Scientist: What surface of the divalent-cation tolerance protein CutA does this 94-residue minibinder cover?

The bacterial target is: MDAIVIHCTVPDKRIAKDIAKCILKYRMAACVSAIERVDSLFSWDGEIEKEKEVMLMIKTLRCNFDKIKTLITELHPYNVPEIIALPIVECSKEYLQWLVHETKQQ

The starting binder is: QREIDPDSLTEEHLAVARRLDAHRARNAAEAERLGIDELADAMDEARRRRAPRHEDVEEVAEETGKSVMDVLEIGVAFRRRIAERTGDTRRRPQ

This is the structural model for those sequences.
């Protein structure tokens, strides 16, 4: 099964919405969910830093990863945005059919 | 999905990149005036650049006769070139 979920964190809701709309407009994904109020802790230069972010969960096909990566990289305010793909190991037949249908380029 | 080599940018690529950079600068200035980036503070002399919005990308695509994907790829390549030459490789805010 070639379905994936892409996780991407962005600094705020305005950027999240803009990226999500663009992804959907160009049929690169079937669904984009946004999880707000994410507290990200990470190490930078020996210090632990914290940021408030929004996480995007992008449901799509593996073949669209590179297009989505390009789109996010350009629309994201950071040079190296967090973009992680996870395989969907199981999903209902009806959901998968819908996902495939919505990501066809027409 | 071909990636454009950042070291082989054509003059057409640079024209696209300059249009995108103009949008970035305008978006950053607007965010500062509206106080959207108060945490980034008005004293950030390193200038925070806002990314272009998808509508900005579409406008550049129309103005230059290129596809949206082409404009996006050019923008990425140009940002990579800048990051490599300045050493700015920040993935995300700390």
């Amino acid at each position: 099964m070639d379905a994936i979920v892409i996780h991407c964190t962005v600094p705020d809701k305005r950027i999240a919405k803009d990226i999500a709309k663009c992804i959907l407009k160009y049929r690169m994904a079937a669904c984009v969910s946004a999880i707000e109020r994410v507290d990200s802790l990470f190490s930078w230069d020996g210090e632990i830093e914290k940021e408030k972010e929004v996480m995007l969960m992008i449901k799509t096909l593996r073949c669209n990863f590179d297009k989505i990566k390009t789109l996010i990289t350009e629309l994201h305010p950071y040079n190296v945005p967090e973009i992680i793909a996870l395989p969907i190991v199981e999903c209902s037949k009806e959901y998968l059919q819908w996902l495939v249908h919505e990501t066809k380029q027409q | 999905q071909r990636e454009i080599d950042p070291d082989s940018l054509t003059e057409e690529h640079l024209a696209v990149a300059r249009r995108l950079d103009a949008h970035r600068a305008r978006n950053a200035a607007e965010a500062e005036r509206l106080g959207i980036d108060e945490l980034a503070d008005a004293m950030d002399e390193a200038r925070r650049r806002r990314a272009p919005r998808h509508e900005d990308v579409e406008e550049v695509a129309e103005e230059t006769g290129k596809s949206v994907m082409d404009v996006l790829e050019i923008g990425v390549a140009f940002r990579r070139r800048i990051a490599e030459r300045t050493g700015d490789t920040r993935r995300r805010p700390q």

Colleague: It covers two helices, bearing target Asp18 and Tyr26 on one and Thr70 to Leu75 on the other, the loop around Tyr78, and nearby strands. Every structure and binding outcome here is computed, not measured. Mutations are in the binder, and each mutant is compared with the parent sequence, the best design so far.

Scientist: Arg79 hydrogen-bonds to the target backbone between Thr73 and Tyr78, and Arg92 pairs with target Glu53 and Glu82. Would Arg79→Lys/Arg92→Ser bind less well?

Colleague: No, about as well in the prediction, so the parent sequence stays. Lys79 keeps some backbone bonds and Ser92 loses the salt bridges, perhaps offset by binder Arg48 pairing with target Asp12.

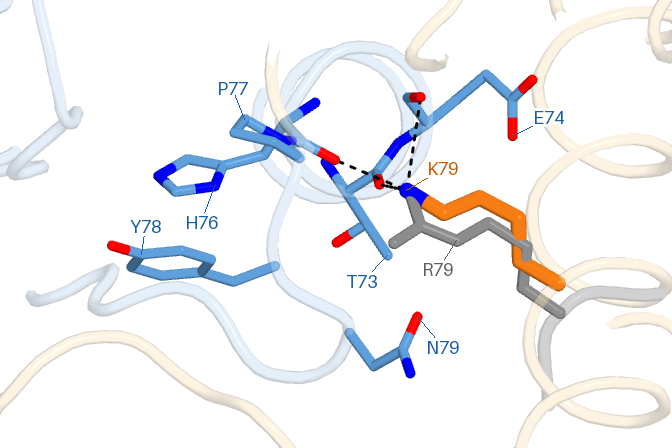
Arg79→Lys beside target Thr73 and His76, with the old side chain gray, the new one orange and target residues blue. In every panel, a dashed line is a polar contact in that particular model; some don't hold up in repeat predictions, and the text doesn't count them.

Scientist: Glu58 pairs with target Lys25 and hydrogen-bonds to Tyr26, while Arg91 rests on target Val80. Does Glu58→Gln/Arg91→Lys weaken the interaction?

Colleague: Yes, the predicted interaction weakens, and no reliable pose emerges. Neutral glutamine cannot form the salt bridge, which may contribute.

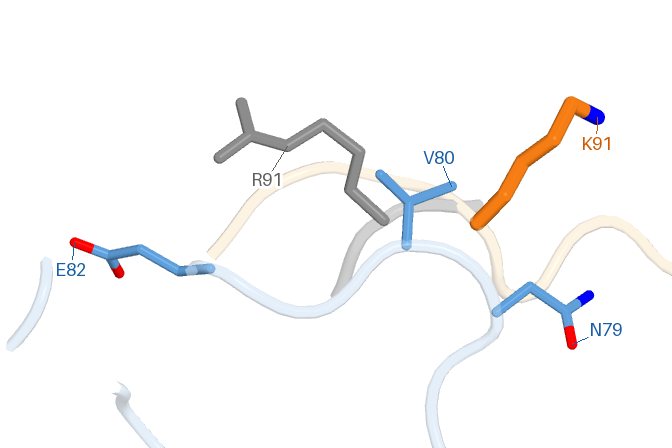
Arg91→Lys near target Asn79, Val80 and Glu82.

Scientist: Gln1 touches target Asp66, Leu72 lies against target Leu71 and Glu74, and Arg90 grazes target Val80. Is Gln1→Met/Leu72→Arg/Arg90→Gln a stronger binder?

Colleague: No, it is predicted to be far weaker. Its placement is uncertain, but a charge beside target Leu71 may be costly to bury.

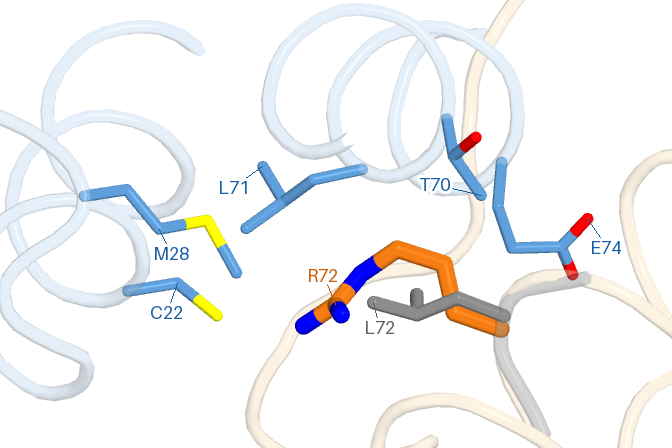
Leu72→Arg overlaid on the parent's pose, near target Leu71 and Glu74.

Scientist: Gly75 and Arg80 skim target Glu74 and Thr73, respectively, and Gln94 contacts target Trp44 and Glu49. Is it true that Gly75→Leu/Arg80→Glu/Gln94→Asn impairs recognition?

Colleague: True, predicted recognition suffers. With no trustworthy structure, the contacts cannot say why.

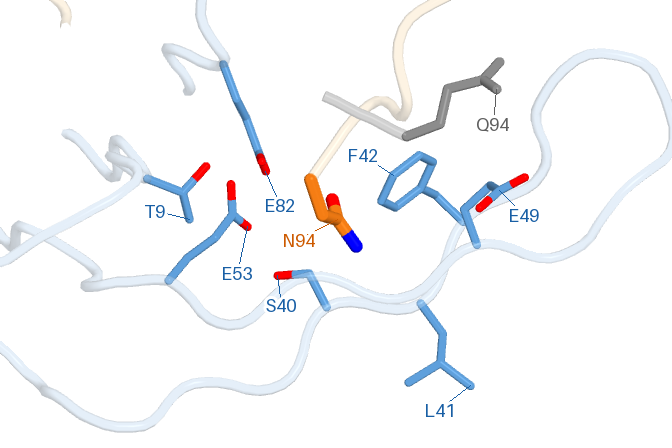
Gln94→Asn overlaid on the parent's pose, near target Phe42 and Glu49.

Scientist: Arg53 touches target Asp18, close to the like-charged target Arg14. Is Arg53→Lys/Leu72→Arg/Arg90→Gln an upgrade or a downgrade?

Colleague: A predicted downgrade, without a settled pose. Both mutants carrying Arg72 fare poorly, but both also carry Gln90, so the blame is not isolated.

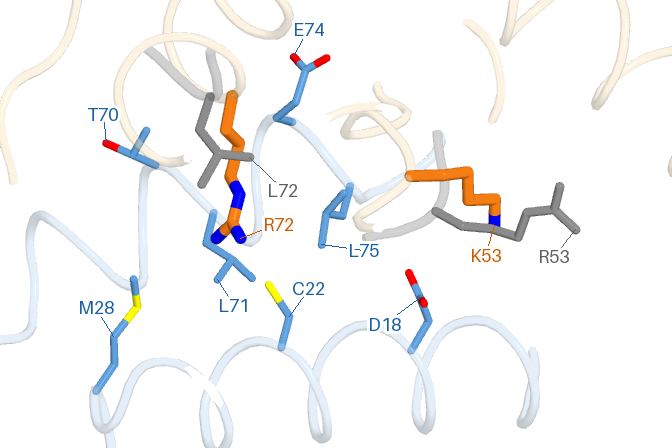
Arg53→Lys/Leu72→Arg overlaid on the parent's pose, near target Asp18 and Leu71.

Scientist: Arg24 forms a salt bridge with target Glu74, which Leu72 also touches. I'm curious whether Arg24→Asn/Leu72→Tyr/Gln94→Lys holds the target more firmly.

Colleague: No, less firmly in the model, and the geometry is unresolved. Asparagine may be too short to reach Glu74, or tyrosine's hydroxyl may suit the nonpolar patch poorly.

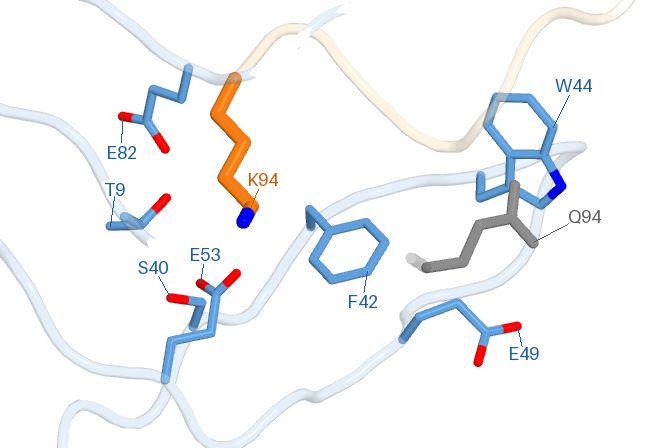
Gln94→Lys overlaid on the parent's pose, near target Trp44 and Glu53.

Scientist: Pro52 and Val76 both contact target Glu74, and His54 hydrogen-bonds to target Asp18 while touching Cys22. Would Pro52→Phe/His54→Met/Val76→Ile bind less well?

Colleague: Yes, it is expected to, and it finds no convincing placement. Methionine cannot replace histidine's side-chain hydrogen bond, and the other two mutations add bulk that may not fit.

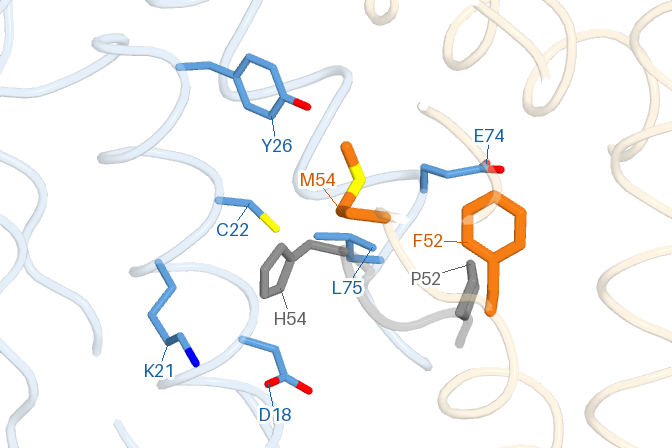
Pro52→Phe/His54→Met near target Asp18, Cys22 and Glu74.

Scientist: Glu3 pairs with target Lys69, Glu58 with target Lys25, and Arg79 holds the target backbone. Does Glu3→Asp/Glu58→Gly/Arg79→Tyr weaken the interaction?

Colleague: Yes, the computed interaction weakens greatly. No pose is dependable, though disturbing several polar anchors together is a plausible cause.

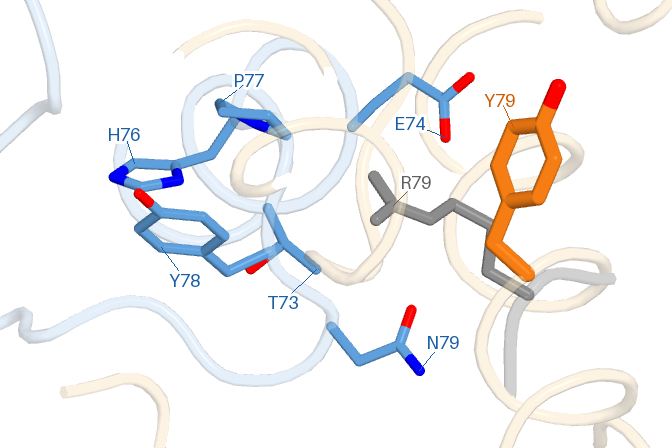
Arg79→Tyr overlaid on the parent's pose, near target Thr73 and Tyr78.

Scientist: Glu58 also leans on target Tyr26, and the Asp88 backbone bonds to target Asn79. Is Glu58→Leu/Asp88→Ser a stronger binder?

Colleague: No, weaker by prediction, with an unclear pose. Glutamine, glycine and leucine at 58 all accompany losses, suggesting that the carboxylate matters, although none is tested alone.

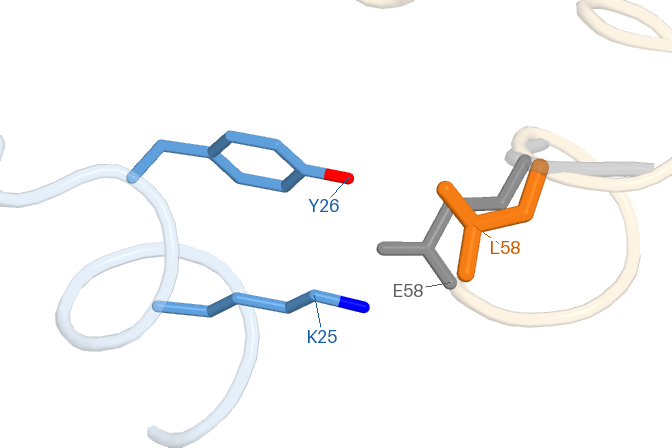
Glu58→Leu beside target Lys25 and Tyr26.

Scientist: Arg91 sits on target Val80, and Arg92 has its salt bridges and touches target Tyr78. Arg91→Leu/Arg92→Leu would impair recognition: true?

Colleague: Not true; modelled recognition stays steady, and the parent sequence is kept. Leu91 meets target Asn79 and Leu92 meets target Trp44, so new packing may compensate for the lost charge pairs.

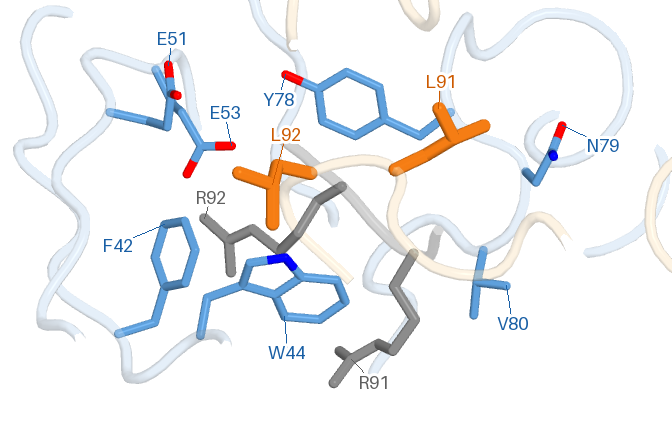
Arg91→Leu/Arg92→Leu near target Trp44, Tyr78 and Asn79.

Scientist: Ala83 brushes target Asn79, Arg92 pairs with target Glu53, and Gln94 lies on target Trp44. Is Ala83→Gln/Arg92→Ser/Gln94→Arg an upgrade or a downgrade?

Colleague: A predicted upgrade, and it becomes the parent sequence. Arg94 takes over the Glu53 salt bridge and lies against target Phe42 and Tyr78, Ser92 touches Trp44, and Gln83 makes no lasting contact. Arginine suits a mixed acidic and aromatic patch, which may explain the gain.

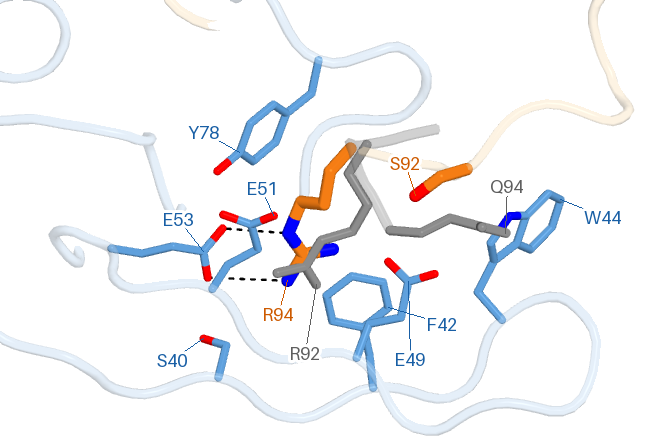
Arg92→Ser/Gln94→Arg near target Phe42, Trp44 and Glu53, with the old binder overlaid on the new pose.

Scientist: Leu20 grazes target Glu74, Leu72 presses against it, and Arg48 contacts target Pro11 and Ile15. Does Leu20→Glu/Arg48→Tyr/Leu72→Glu leave the target more firmly bound?

Colleague: No, far less firmly in the prediction, with no credible pose. Two new carboxylates near Glu74 probably repel it.

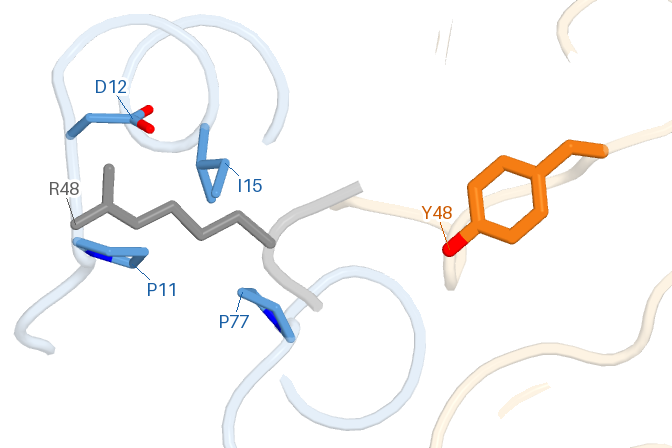
Arg48→Tyr overlaid on the parent's pose, near target Pro11 and Ile15.

Scientist: Arg49 sits near the positive target Arg14, and Leu72 still touches target Leu71 and Glu74. Would Arg49→Phe/Leu72→Phe bind less well?

Colleague: No, predicted binding is about the same, so neither is carried forward. Phe49 has no stable contact, while Phe72 additionally reaches target Cys22 and Leu75. A nonpolar ring apparently fits there, without evident benefit.

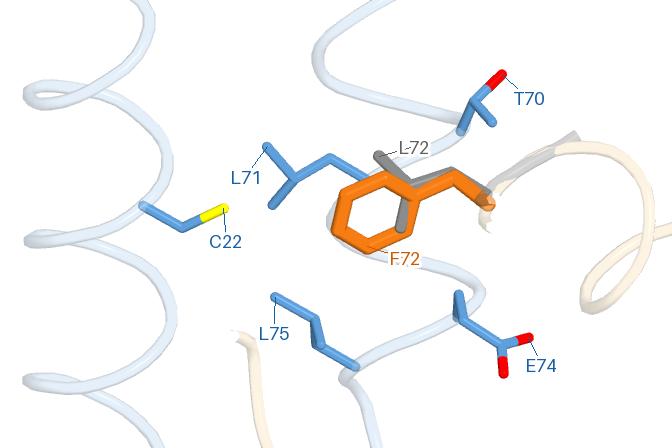
Leu72→Phe among target Cys22, Leu71 and Leu75.

Scientist: Arg24 pairs with target Glu74, Arg53 now touches target Arg14, and Arg79 bonds to the backbone of target Thr73. Does Arg24→Lys/Arg53→Asn/Arg79→Leu weaken the interaction?

Colleague: Yes, it weakens the modelled interaction. All three new residues make only glancing contact, so the lost salt bridge and hydrogen bond are likely contributors.

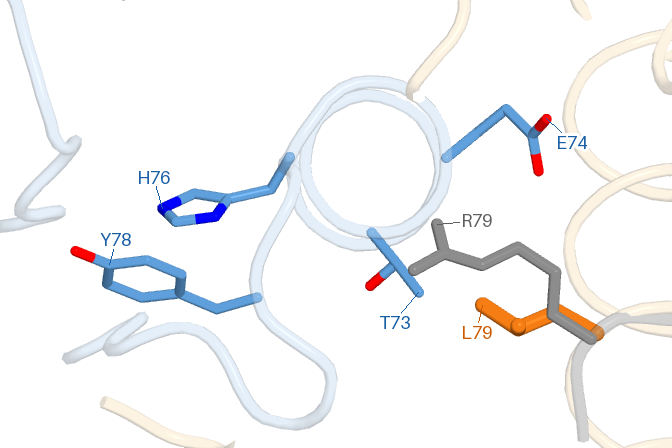
Arg79→Leu near target Thr73 and His76.

Scientist: Arg48 rests on target Pro11 and Ile15, Val76 on target Thr70, Thr73 and Glu74, and Arg94 pairs with target Glu53. Is Arg48→Tyr/Val76→Glu/Arg94→Ile a stronger binder?

Colleague: No, it is computed to be weaker. Tyr48 touches target Pro11 and Tyr78, and Glu76 gains a salt bridge to target Lys69 but leaves Thr70. Ile94 keeps only target Phe42. The losses seemingly outweigh the new bridge.

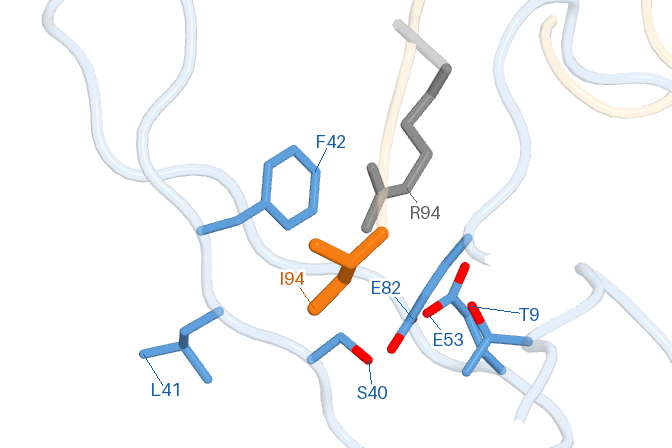
Arg94→Ile near target Phe42 and Glu53, with the old binder overlaid on the new pose.

Scientist: Glu3 and Val57 lightly touch target Lys69 and Leu75, respectively, and His54 holds target Asp18. Is it true that Glu3→Ile/His54→Gln/Val57→Ile impairs recognition?

Colleague: True, predicted recognition is severely impaired, leaving no reliable pose. Both His54 replacements accompany losses, hinting that its ring matters, though other mutations come with each.

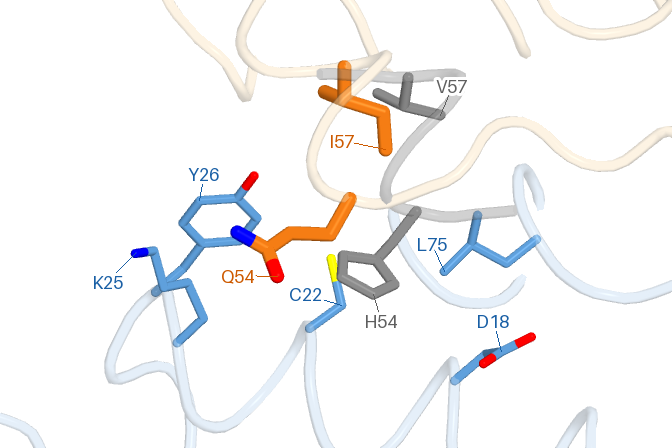
His54→Gln/Val57→Ile near target Asp18, Cys22 and Leu75.

Scientist: Met69 nestles against target Met28, Lys67 and Thr70, and Arg79 bonds to target Thr73. Is Met69→Leu/Arg79→Ile an upgrade or a downgrade?

Colleague: A large predicted downgrade, with the placement in doubt. Isoleucine's side chain cannot donate a hydrogen bond, and branched leucine may fit less well than flexible methionine.

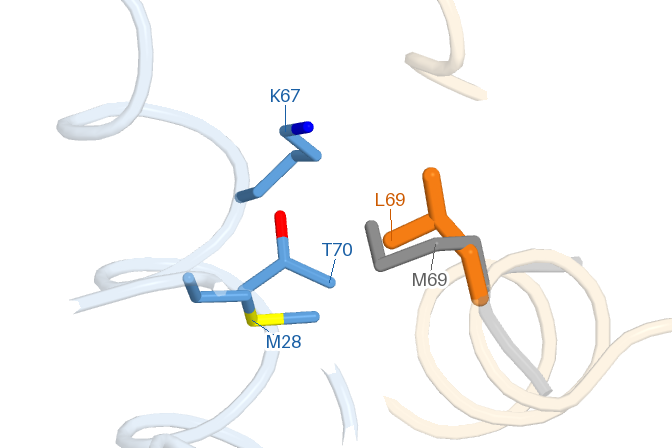
Met69→Leu beside target Met28, Lys67 and Thr70.

Scientist: Arg24 still pairs with target Glu74, and Gln83 has no consistent partner. I wonder whether Arg24→Tyr/Gln83→Ala holds the target more firmly.

Colleague: Yes, more firmly in the model, making it the parent sequence. Tyr24 hydrogen-bonds to Glu74 and lies against it. The pose shifts: binder Arg50 reaches the backbone of target Glu74 and His76, while Arg79 loses its Thr73 bond. The gain may reflect tyrosine, the restored helix-friendly alanine, or both.

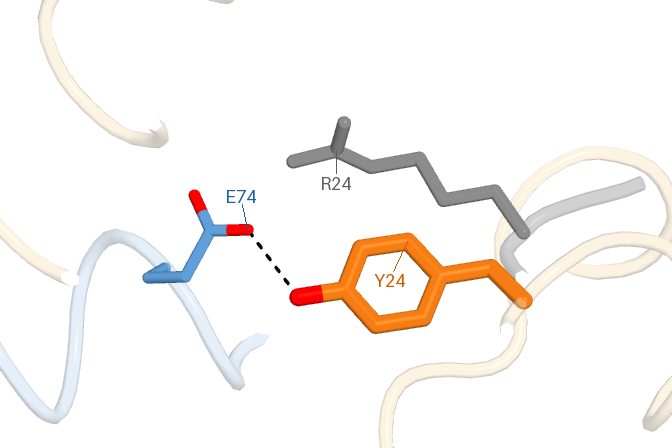
Arg24→Tyr beside target Glu74.

Scientist: Leu72 contacts target Leu71 and Glu74, Arg79 now pairs with that glutamate, and Pro93 rests on target Trp44. Would Leu72→Val/Arg79→Lys/Pro93→Leu bind less well?

Colleague: No, it is predicted to bind far better and is carried forward. Val72 adds target Thr70, Lys79 bonds to the backbone of target Thr73, His76 and Tyr78, and Leu93 meets target Val80. Binder Arg47 pairs with Glu74, while Arg50 loses its backbone bonds. Lysine's charge plausibly suits the exposed carbonyls at the target helix's end, but the earlier Lys79 mutant shows no gain, so context probably matters.

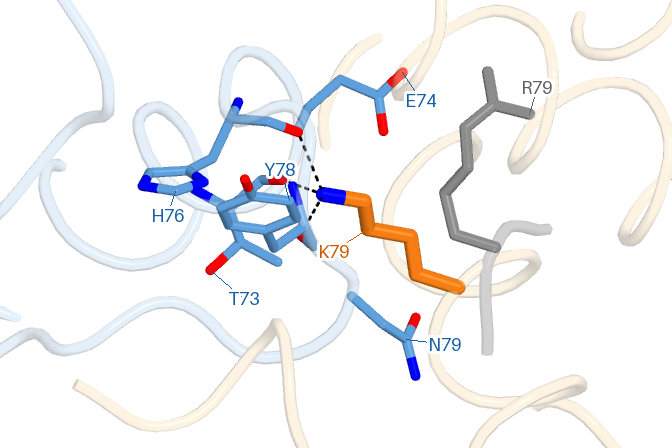
Arg79→Lys beside target Thr73, His76 and Tyr78.

Scientist: Which design is best overall?

Colleague: That one, with predicted binding far better than the start. It carries Arg24→Tyr/Leu72→Val/Arg79→Lys/Arg92→Ser/Pro93→Leu/Gln94→Arg and reads: QREIDPDSLTEEHLAVARRLDAHYARNAAEAERLGIDELADAMDEARRRRAPRHEDVEEVAEETGKSVMDVVEIGVAFKRRIAERTGDTRRSLR

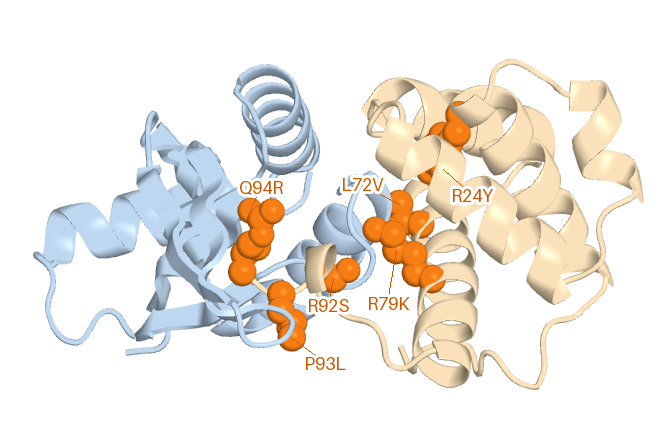
The final complex, with the target pale blue, the binder pale orange and side chains differing from the start as orange spheres.

Scientist: What does this target want from a binder?

Colleague: The mutations come in groups, so preferences at single positions are inferences. The predictions favor nonpolar binder residues at 69, 72 and 76 against the target helix around Thr70, here methionine and two valines. They favor keeping His54 on target Asp18, and Glu58 on target Lys25 and Tyr26. Target Glu74 takes polar partners such as Tyr24 and Arg47, and the backbone just beyond it suits a positive hydrogen-bond donor at 79. The binder's tail is more forgiving, with Leu93 on target Val80 and Arg94 on target Phe42 and Glu53 in the best design.

The predictions disfavor charges at 72 or 76, hydrophobic or aromatic residues at 79, and added acids near target Glu74.